Designing a nanobody against a DUF507 domain-containing protein

The target, a DUF507 domain-containing protein from Candidatus Kerfeldbacteria: MNGEYESRPDFLKNPGNRLAREIELIMTDVEKSDVPEILHAVTSEIPRVLDEALLSGALTDEQKSEMLRRISDIRQDAGRLPESDEKQMVMGAFRGIQARLGE

The starting nanobody, numbered sequentially along its chain: EVQLVESGGGLVQAGGSLRLFCAASGFISGNGLSAWLRQAPGKRREWVALILGGVTIYYADSVKDRFTISRDNAKNTVSLQMNSLKPEDTAIYFCARQDPSGRLLWGQGTQVTVSS

The two are predicted to dock like this:
Amino acid sequence: MNGEYESRPDFLKNPGNRLAREIELIMTDVEKSDVPEILHAVTSEIPRVLDEALLSGALTDEQKSEMLRRISDIRQDAGRLPESDEKQMVMGAFRGIQARLGE
Amino acid sequence: EVQLVESGGGLVQAGGSLRLFCAASGFISGNGLSAWLRQAPGKRREWVALILGGVTIYYADSVKDRFTISRDNAKNTVSLQMNSLKPEDTAIYFCARQDPSGRLLWGQGTQVTVSS
């Protein structure tokens, strides 16, 4: 299926797989320095999917550890974003997501 | 245009407590960011506490265990309970909230001064 992730059988039915996809999408937004998209993702989309994944028990400890490493790398790259109040909120939101995953 | 108004700031002795309030004049999405930031003299604005989505709350290390952020959707308010205040907590405190389009709205700020 050419680029349409919704056609992948069963992949996105698992909340853990949806969370992993949202984390990967932020990498692209950080690479493009698209602060509005990054902000939307870390304040709205990821917290919602994270709550679903944690509530459902869909994440193993190994998956959580891998996601924490990925978010740490993304946050390091996001450090290069132009200084702004929006960037500061993005950085705080990453820390909140990391803390929630580490529980 | 939704407006945010902070209140509850003032002068307090070290070790004291204050509660800040942020009132919104119109609709604010319950799933958007709600946050408190502060700006001390000569420093840039830094986040202090935030609420993401339904249940995710995070605090800056410097205020952890002393400050509590709360959201009351029925009253359309966000508050910051500040306990065990220190002189280094002296700053202008700003409320920030996302409107339904995802844009950040800011209040005008309220001064908190902690004397030794």
């Amino acid at each position: 299926m050419n680029g349409e992730y919704e056609s992948r059988p069963d992949f996105l039915k698992n909340p853990g797989n949806r969370l992993a996809r949202e984390i990967e999408l932020i990498m692209t937004d950080v690479e493009k320095s698209d602060v509005p998209e990054i902000l939307h993702a870390v304040t709205s989309e990821i917290p919602r999917v994270l709550d679903e994944a944690l509530l459902s028990g869909a994440l193993t400890d190994e998956q959580k550890s891998e996601m924490l490493r990925r978010i740490s790398d993304i946050r390091q790259d996001a450090g290069r974003l132009p200084e702004s109040d929006e960037k500061q909120m993005v950085m705080g939101a990453f820390r909140g997501i990391q803390a929630r995953l580490g529980e | 245009e939704v407006q945010l108004v902070e209140s509850g700031g003032g002068l307090v002795q070290a070790g004291g407590s204050l509660r800040l309030f942020c009132a919104a004049s119109g609709f604010i999405s319950g799933n958007g960011l709600s946050a408190w930031l502060r700006q001390a003299p000569g420093k840039r604005r830094e986040w202090v506490a935030l609420i993401l989505g339904g249940v995710t709350i995070y605090y800056a290390d410097s205020v952890k265990d002393r400050f509590t952020i709360s959201r009351d959707n029925a009253k359309n308010t966000v508050s910051l309970q500040m306990n065990s205040l220190k002189p280094e907590d002296t700053a202008i405190y700003f409320c920030a909230r996302q409107d339904p389009s995802g844009r950040l709205l800011w209040g005008q700020g309220t001064q908190v001064t902690v004397s030794s």

Every structure and binding effect described here is a computational prediction, not a measurement.

The first round mutates the binder's Gln98 to Ser and Leu104 to Phe, both in CDR3. Gln98 hydrogen-bonds to target Thr43, and Leu104 rests against target Leu39. Could the pair cost the binder some grip? Yes, the predicted grip loosens, and the starting design remains the baseline. The variant has no reliable placement, and either mutation could be responsible.

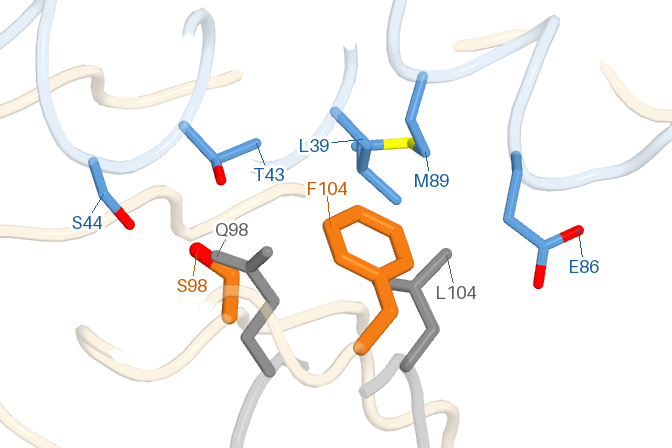
Gln98 to Ser and Leu104 to Phe near target Leu39, Thr43 and Met89, with old side chains gray, new ones orange and target residues blue. Dashes in these pictures mark polar contacts in a single prediction; a bond that most other predictions lack is treated as absent in the text.

Next, binder Ala96, which grazes target Met89 from CDR3, becomes Ile. True or false: this variant would outbind the baseline. False, the two are predicted to roughly tie, so Ala stays. Ile makes no lasting contact, suggesting that its extra bulk adds nothing to the interface.

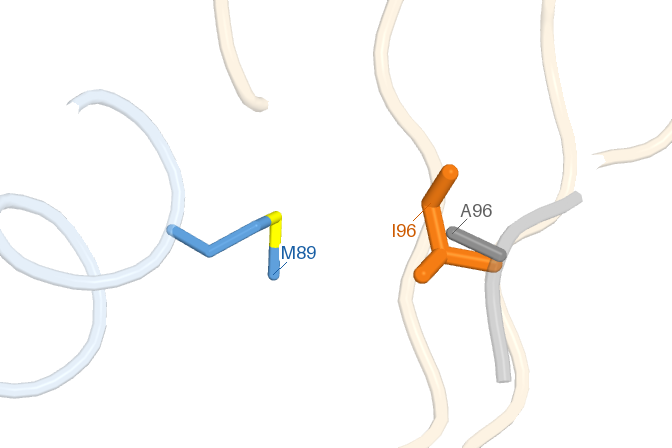
Ala96 to Ile, with target Met89.

In CDR2, binder Leu50 lies against target Gly92. Does mutating Leu50 to Tyr enhance affinity? No, predicted affinity is greatly diminished, and Leu stays. No convincing complex forms. Glycine lets a neighbor come close to the helix backbone, and that snug space probably cannot hold a tyrosine ring.

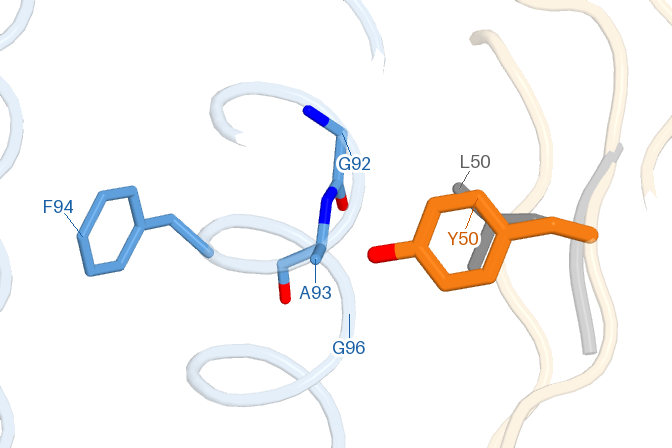
Leu50 to Tyr, laid onto the earlier design's pose, with target Gly92, Ala93, Phe94 and Gly96.

The following round combines Leu52 to Asn with Ala96 to Leu. The binder's Leu52, in CDR2, nestles against target Thr43, Pro47 and Ala93, while its Ala96 skims target Met89. Might the grip suffer? Yes, it loosens sharply in the prediction, and both mutations are dropped. The binding pose becomes uncertain. Since position 96 tolerates Ile, the likelier culprit is polar Asn on a largely nonpolar patch, though neither mutation is tested alone.

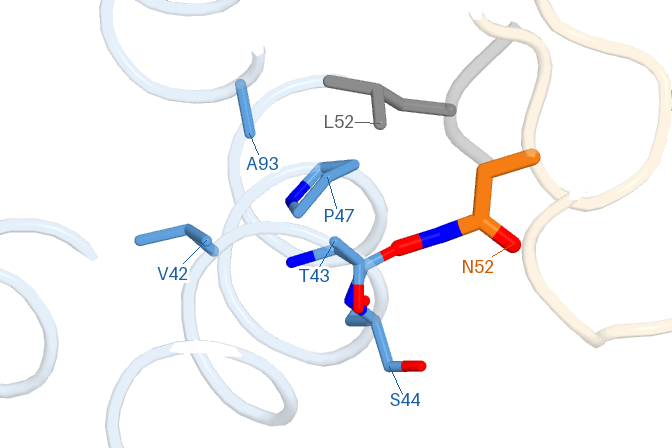
Leu52 to Asn, with target Thr43, Pro47 and Ala93.

Binder Gly53, also in CDR2, only brushes target Thr43 and Pro47. True or false: Gly53 to Ala would outperform the baseline. True, it is predicted to bind better and becomes the new baseline. Ala53 sits against target Ser44 and forms a backbone-to-backbone hydrogen bond with Thr43. Binder Thr56 also gains contact with target Gly96 and a hydrogen bond to Arg100. Alanine is less flexible than glycine and may steady the loop in a shape that fits.

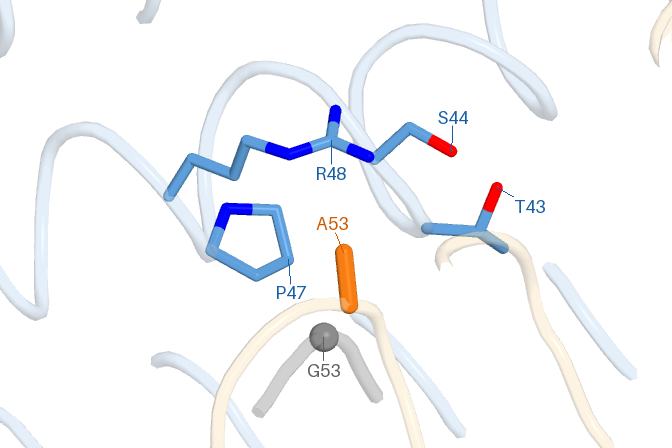
Gly53 to Ala, with target Thr43, Ser44, Pro47 and Arg48.

Now Leu33 goes to Trp and Leu104 to Thr. The binder's Leu33, in CDR1, touches target Thr43 and Met89, and its Leu104 meets target Leu39, Glu86 and Met89. Is affinity enhanced? No, the computed affinity falls steeply, and both leucines stay. The variant finds no dependable pose. Trp may crowd the site or Thr may leave it underfilled; the round cannot separate the two.

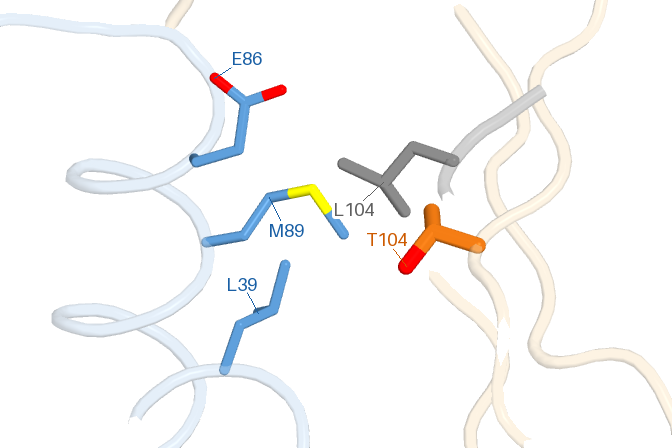
Leu104 to Thr, with target Leu39, Glu86 and Met89.

Another pairing takes Gly32 to Tyr and Leu104 to Gln. Binder Gly32 in CDR1 just reaches target Ser44, and binder Leu104 still covers target Leu39, Glu86 and Met89. Could this weaken the hold? Yes, the modelled hold is far weaker, and the baseline stands. No trustworthy pose emerges. Every replacement of Leu104 so far accompanies a loss, hinting that its shape and nonpolar surface matter, but each comes with a second mutation.

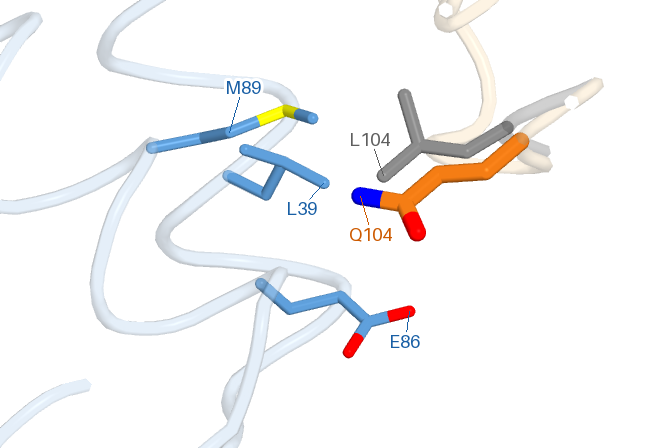
Leu104 to Gln, laid onto the earlier design's pose, with target Leu39, Glu86 and Met89.

Binder Tyr58 in CDR2 lies over target Arg95 and Gly96 and hydrogen-bonds to Arg95. True or false: Tyr58 to Asn would beat the baseline. False, it is expected to bind far worse and is discarded. The complex cannot be placed with confidence. Asn can form hydrogen bonds, but probably offers too little nonpolar surface to cover this stretch of helix.

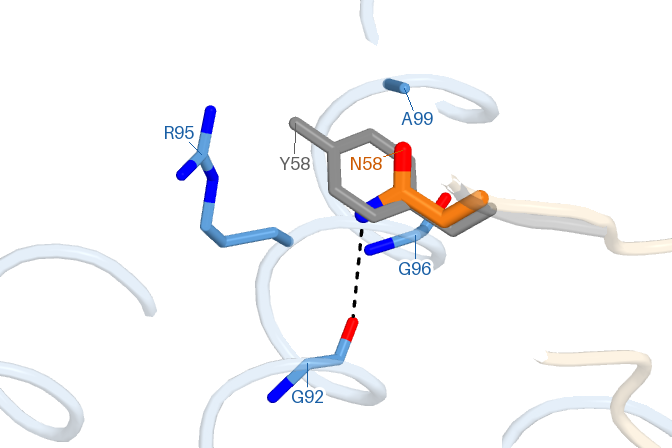
Tyr58 to Asn, with target Gly92, Arg95, Gly96 and Ala99.

The next round mutates both Thr56 and Ala96 to Trp. The binder's Thr56, in CDR2, contacts target Gly96 and hydrogen-bonds to Arg100, while its Ala96 has no consistent partner. Does affinity rise? No, it is predicted to drop heavily, and neither mutation is kept. The pose is again unresolved. A large ring could clash with the target at position 56 or disturb the nanobody itself at 96.

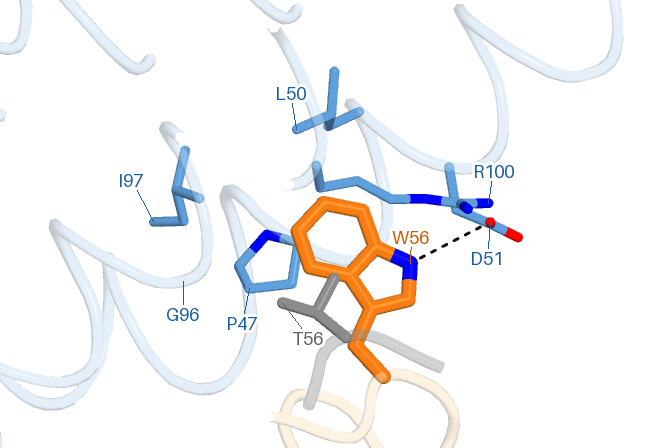
Thr56 to Trp, with target Pro47, Asp51, Gly96 and Arg100.

Binder Tyr58, still resting on target Arg95 and Gly96 and hydrogen-bonded to Arg95, now becomes Ile. Could that cost some grip? No, the predicted grip tightens greatly, and this variant becomes the baseline. Ile58 keeps the packing without the hydrogen bond, and binder Thr56 loses its bond to target Arg100. In the binder's framework, Arg45 and Trp47 gain backbone hydrogen bonds with target Gln88, and Trp47 settles against Met89. A compact hydrophobic side chain may supply the cover that Asn lacks while letting the framework seat better than Tyr does.

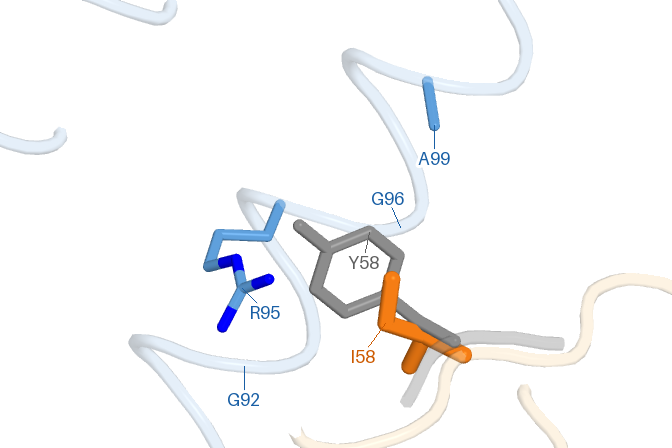
Tyr58 to Ile, with target Gly92, Arg95, Gly96 and Ala99.

Then come Leu33 to His and Gly102 to Glu. Binder Leu33 leans on target Thr43 and Met89, whereas binder Gly102 in CDR3 makes no stable contact. True or false: the pair would improve on the baseline. False, it would fall far short in predicted binding, and it is set aside. No reliable pose is found. His may be too polar beside the methionine, or losing glycine may strain CDR3.

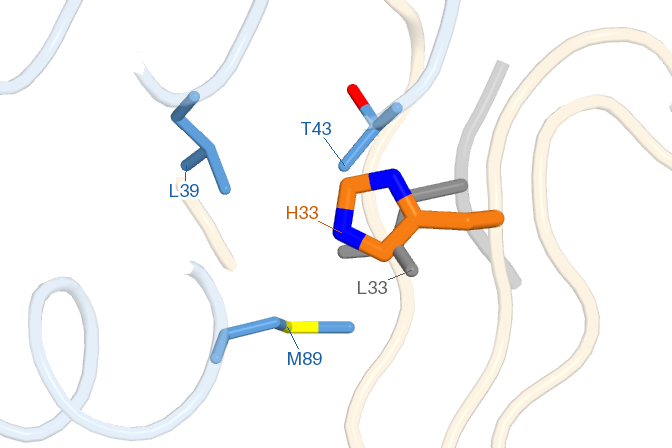
Leu33 to His, with target Leu39, Thr43 and Met89.

The next pair is Asn31 to Asp and Gln98 to Thr. Binder Asn31 in CDR1 has a backbone hydrogen bond with target Ser44, and binder Gln98 hydrogen-bonds to target Thr43 and Ser44. Does this variant show enhanced affinity? Yes, predicted affinity is enhanced, and both mutations join the baseline. Asp31 lies against target Arg48, forming a salt bridge and a backbone hydrogen bond, while Thr98 has no lasting contact. Binder Val55 trades packing on target Pro47 for a backbone hydrogen bond with Asp51, and binder Thr56 regains its bond to target Arg100. The new charge pair is a plausible cause, though its share is not isolated.

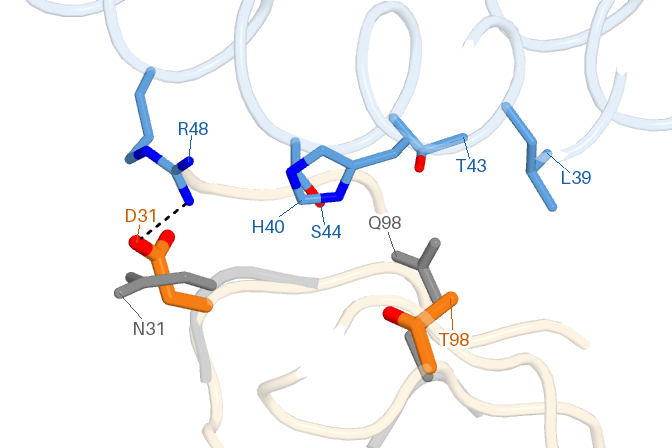
Asn31 to Asp and Gln98 to Thr, with target Thr43, Ser44 and Arg48.

Now Asp31 goes to Ser and Tyr59 to Asn. Binder Asp31 holds target Arg48, and binder Tyr59 in CDR2 only grazes target Arg95. Might the grip slip? Yes, the computed grip loosens a great deal, so the baseline is unchanged. Ser31 makes no regular contact, while Asn59 grazes Arg95 much as Tyr does. Losing the salt bridge is the likelier explanation.

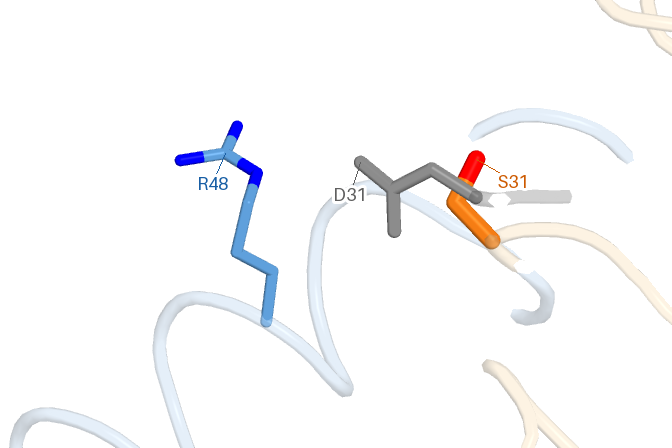
Asp31 to Ser, with target Arg48.

Binder Tyr59, with its faint contact to target Arg95, next becomes Arg. True or false: this would outperform the baseline. False, the prediction is about level, and Tyr stays. Arg59 has no steady partner, and binder Arg45 loses its backbone hydrogen bond with target Gln88 at no evident cost. Position 59 seems peripheral, which supports attributing the previous loss mainly to position 31.

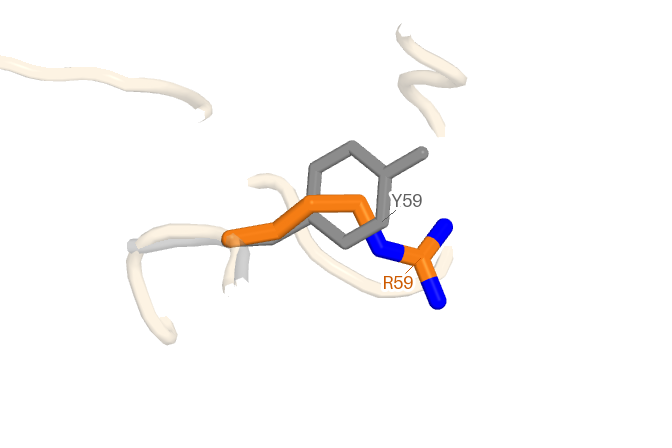
Tyr59 to Arg, with no target residue close enough to be drawn.

Binder Ile58 covers target Arg95 and Gly96. Does mutating Ile58 back to Tyr enhance affinity in this newer background? No, modelled affinity is much diminished, and Ile stays. Tyr touches the same residues and also target Ala99. However, binder Leu50 loses its packing on target Met89, binder Asp31 loses its packing on target Arg48, and binder Val55 touches target Asp51 without the hydrogen bond. The ring apparently gains local contact at the expense of the wider fit.

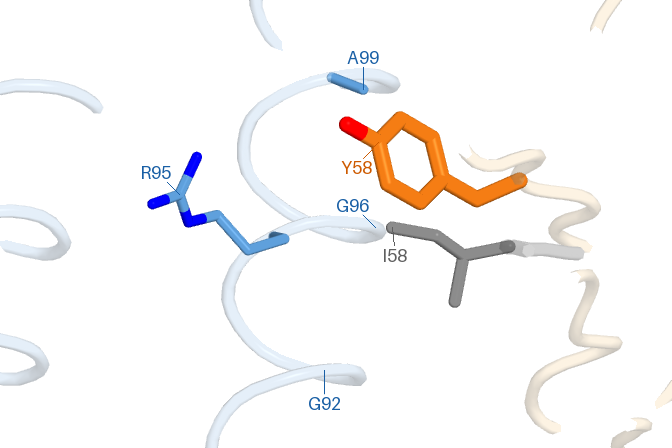
Ile58 to Tyr, with target Gly92, Arg95, Gly96 and Ala99.

Binder Leu52, seated on target Thr43, Pro47 and Ala93, becomes Met. Could this cost any grip? No, the predicted grip stays about as before, and Leu is retained. Met meets the same residues. Binder Asp31 gains a backbone hydrogen bond with target Ser44 and binder Leu33 reaches target Leu39, while binder Arg45 loses its bond to target Gln88. This patch seems to accept either similarly sized hydrophobic side chain.

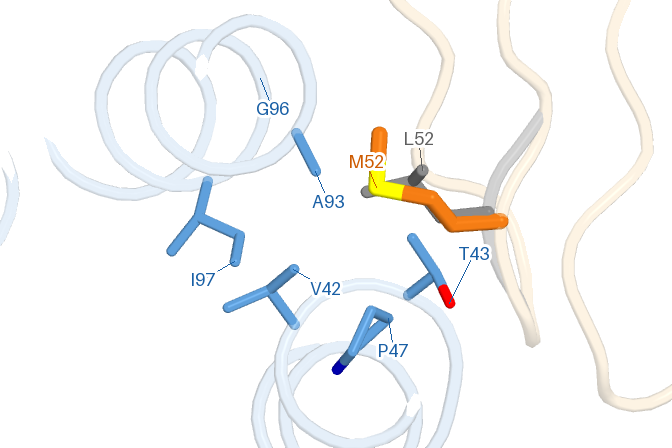
Leu52 to Met, with target Thr43, Pro47 and Ala93.

The best design carries Asn31 to Asp, Gly53 to Ala, Tyr58 to Ile and Gln98 to Thr. It has a confidently modelled interface and is predicted to bind far better than the starting nanobody.

Its sequence is: EVQLVESGGGLVQAGGSLRLFCAASGFISGDGLSAWLRQAPGKRREWVALILAGVTIIYADSVKDRFTISRDNAKNTVSLQMNSLKPEDTAIYFCARTDPSGRLLWGQGTQVTVSS

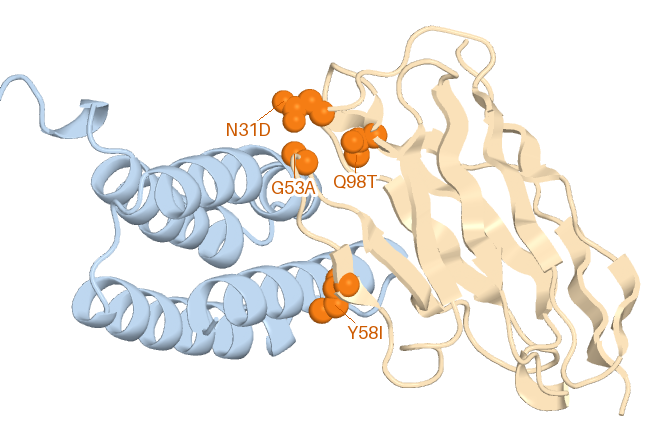
The whole final complex, with the target pale blue, the binder pale orange and side chains that differ from the start as orange spheres.

The predictions favor a binder that covers the target's helices with moderately sized hydrophobic side chains. That means Leu at binder position 50 against target Met89 and Gly92, Leu or Met at 52 against target Thr43, Pro47 and Ala93, and Ile at 58 over target Arg95 and Gly96. Ala at binder position 53 suits the close approach to target Thr43 and Ser44. The binder's framework Leu37, Trp47 and Trp106 also surround target Met89, though none is varied here.

Around this core, the modelled interface pairs opposite charges: binder Asp31 with target Arg48, and the untested binder Arg45 and Asp61 with target Asp85 and Arg95, respectively. Binder Thr56 adds a hydrogen bond to target Arg100.

The predictions most clearly disfavor Tyr at binder position 50 and Tyr or Asn at 58. Evidence from paired mutations also cautions against replacing the binder's Leu33, Leu104 or Asp31, making position 52 polar, or putting a bulky ring at 56. Binder positions 59 and 96 offer no predicted gain from the substitutions tried.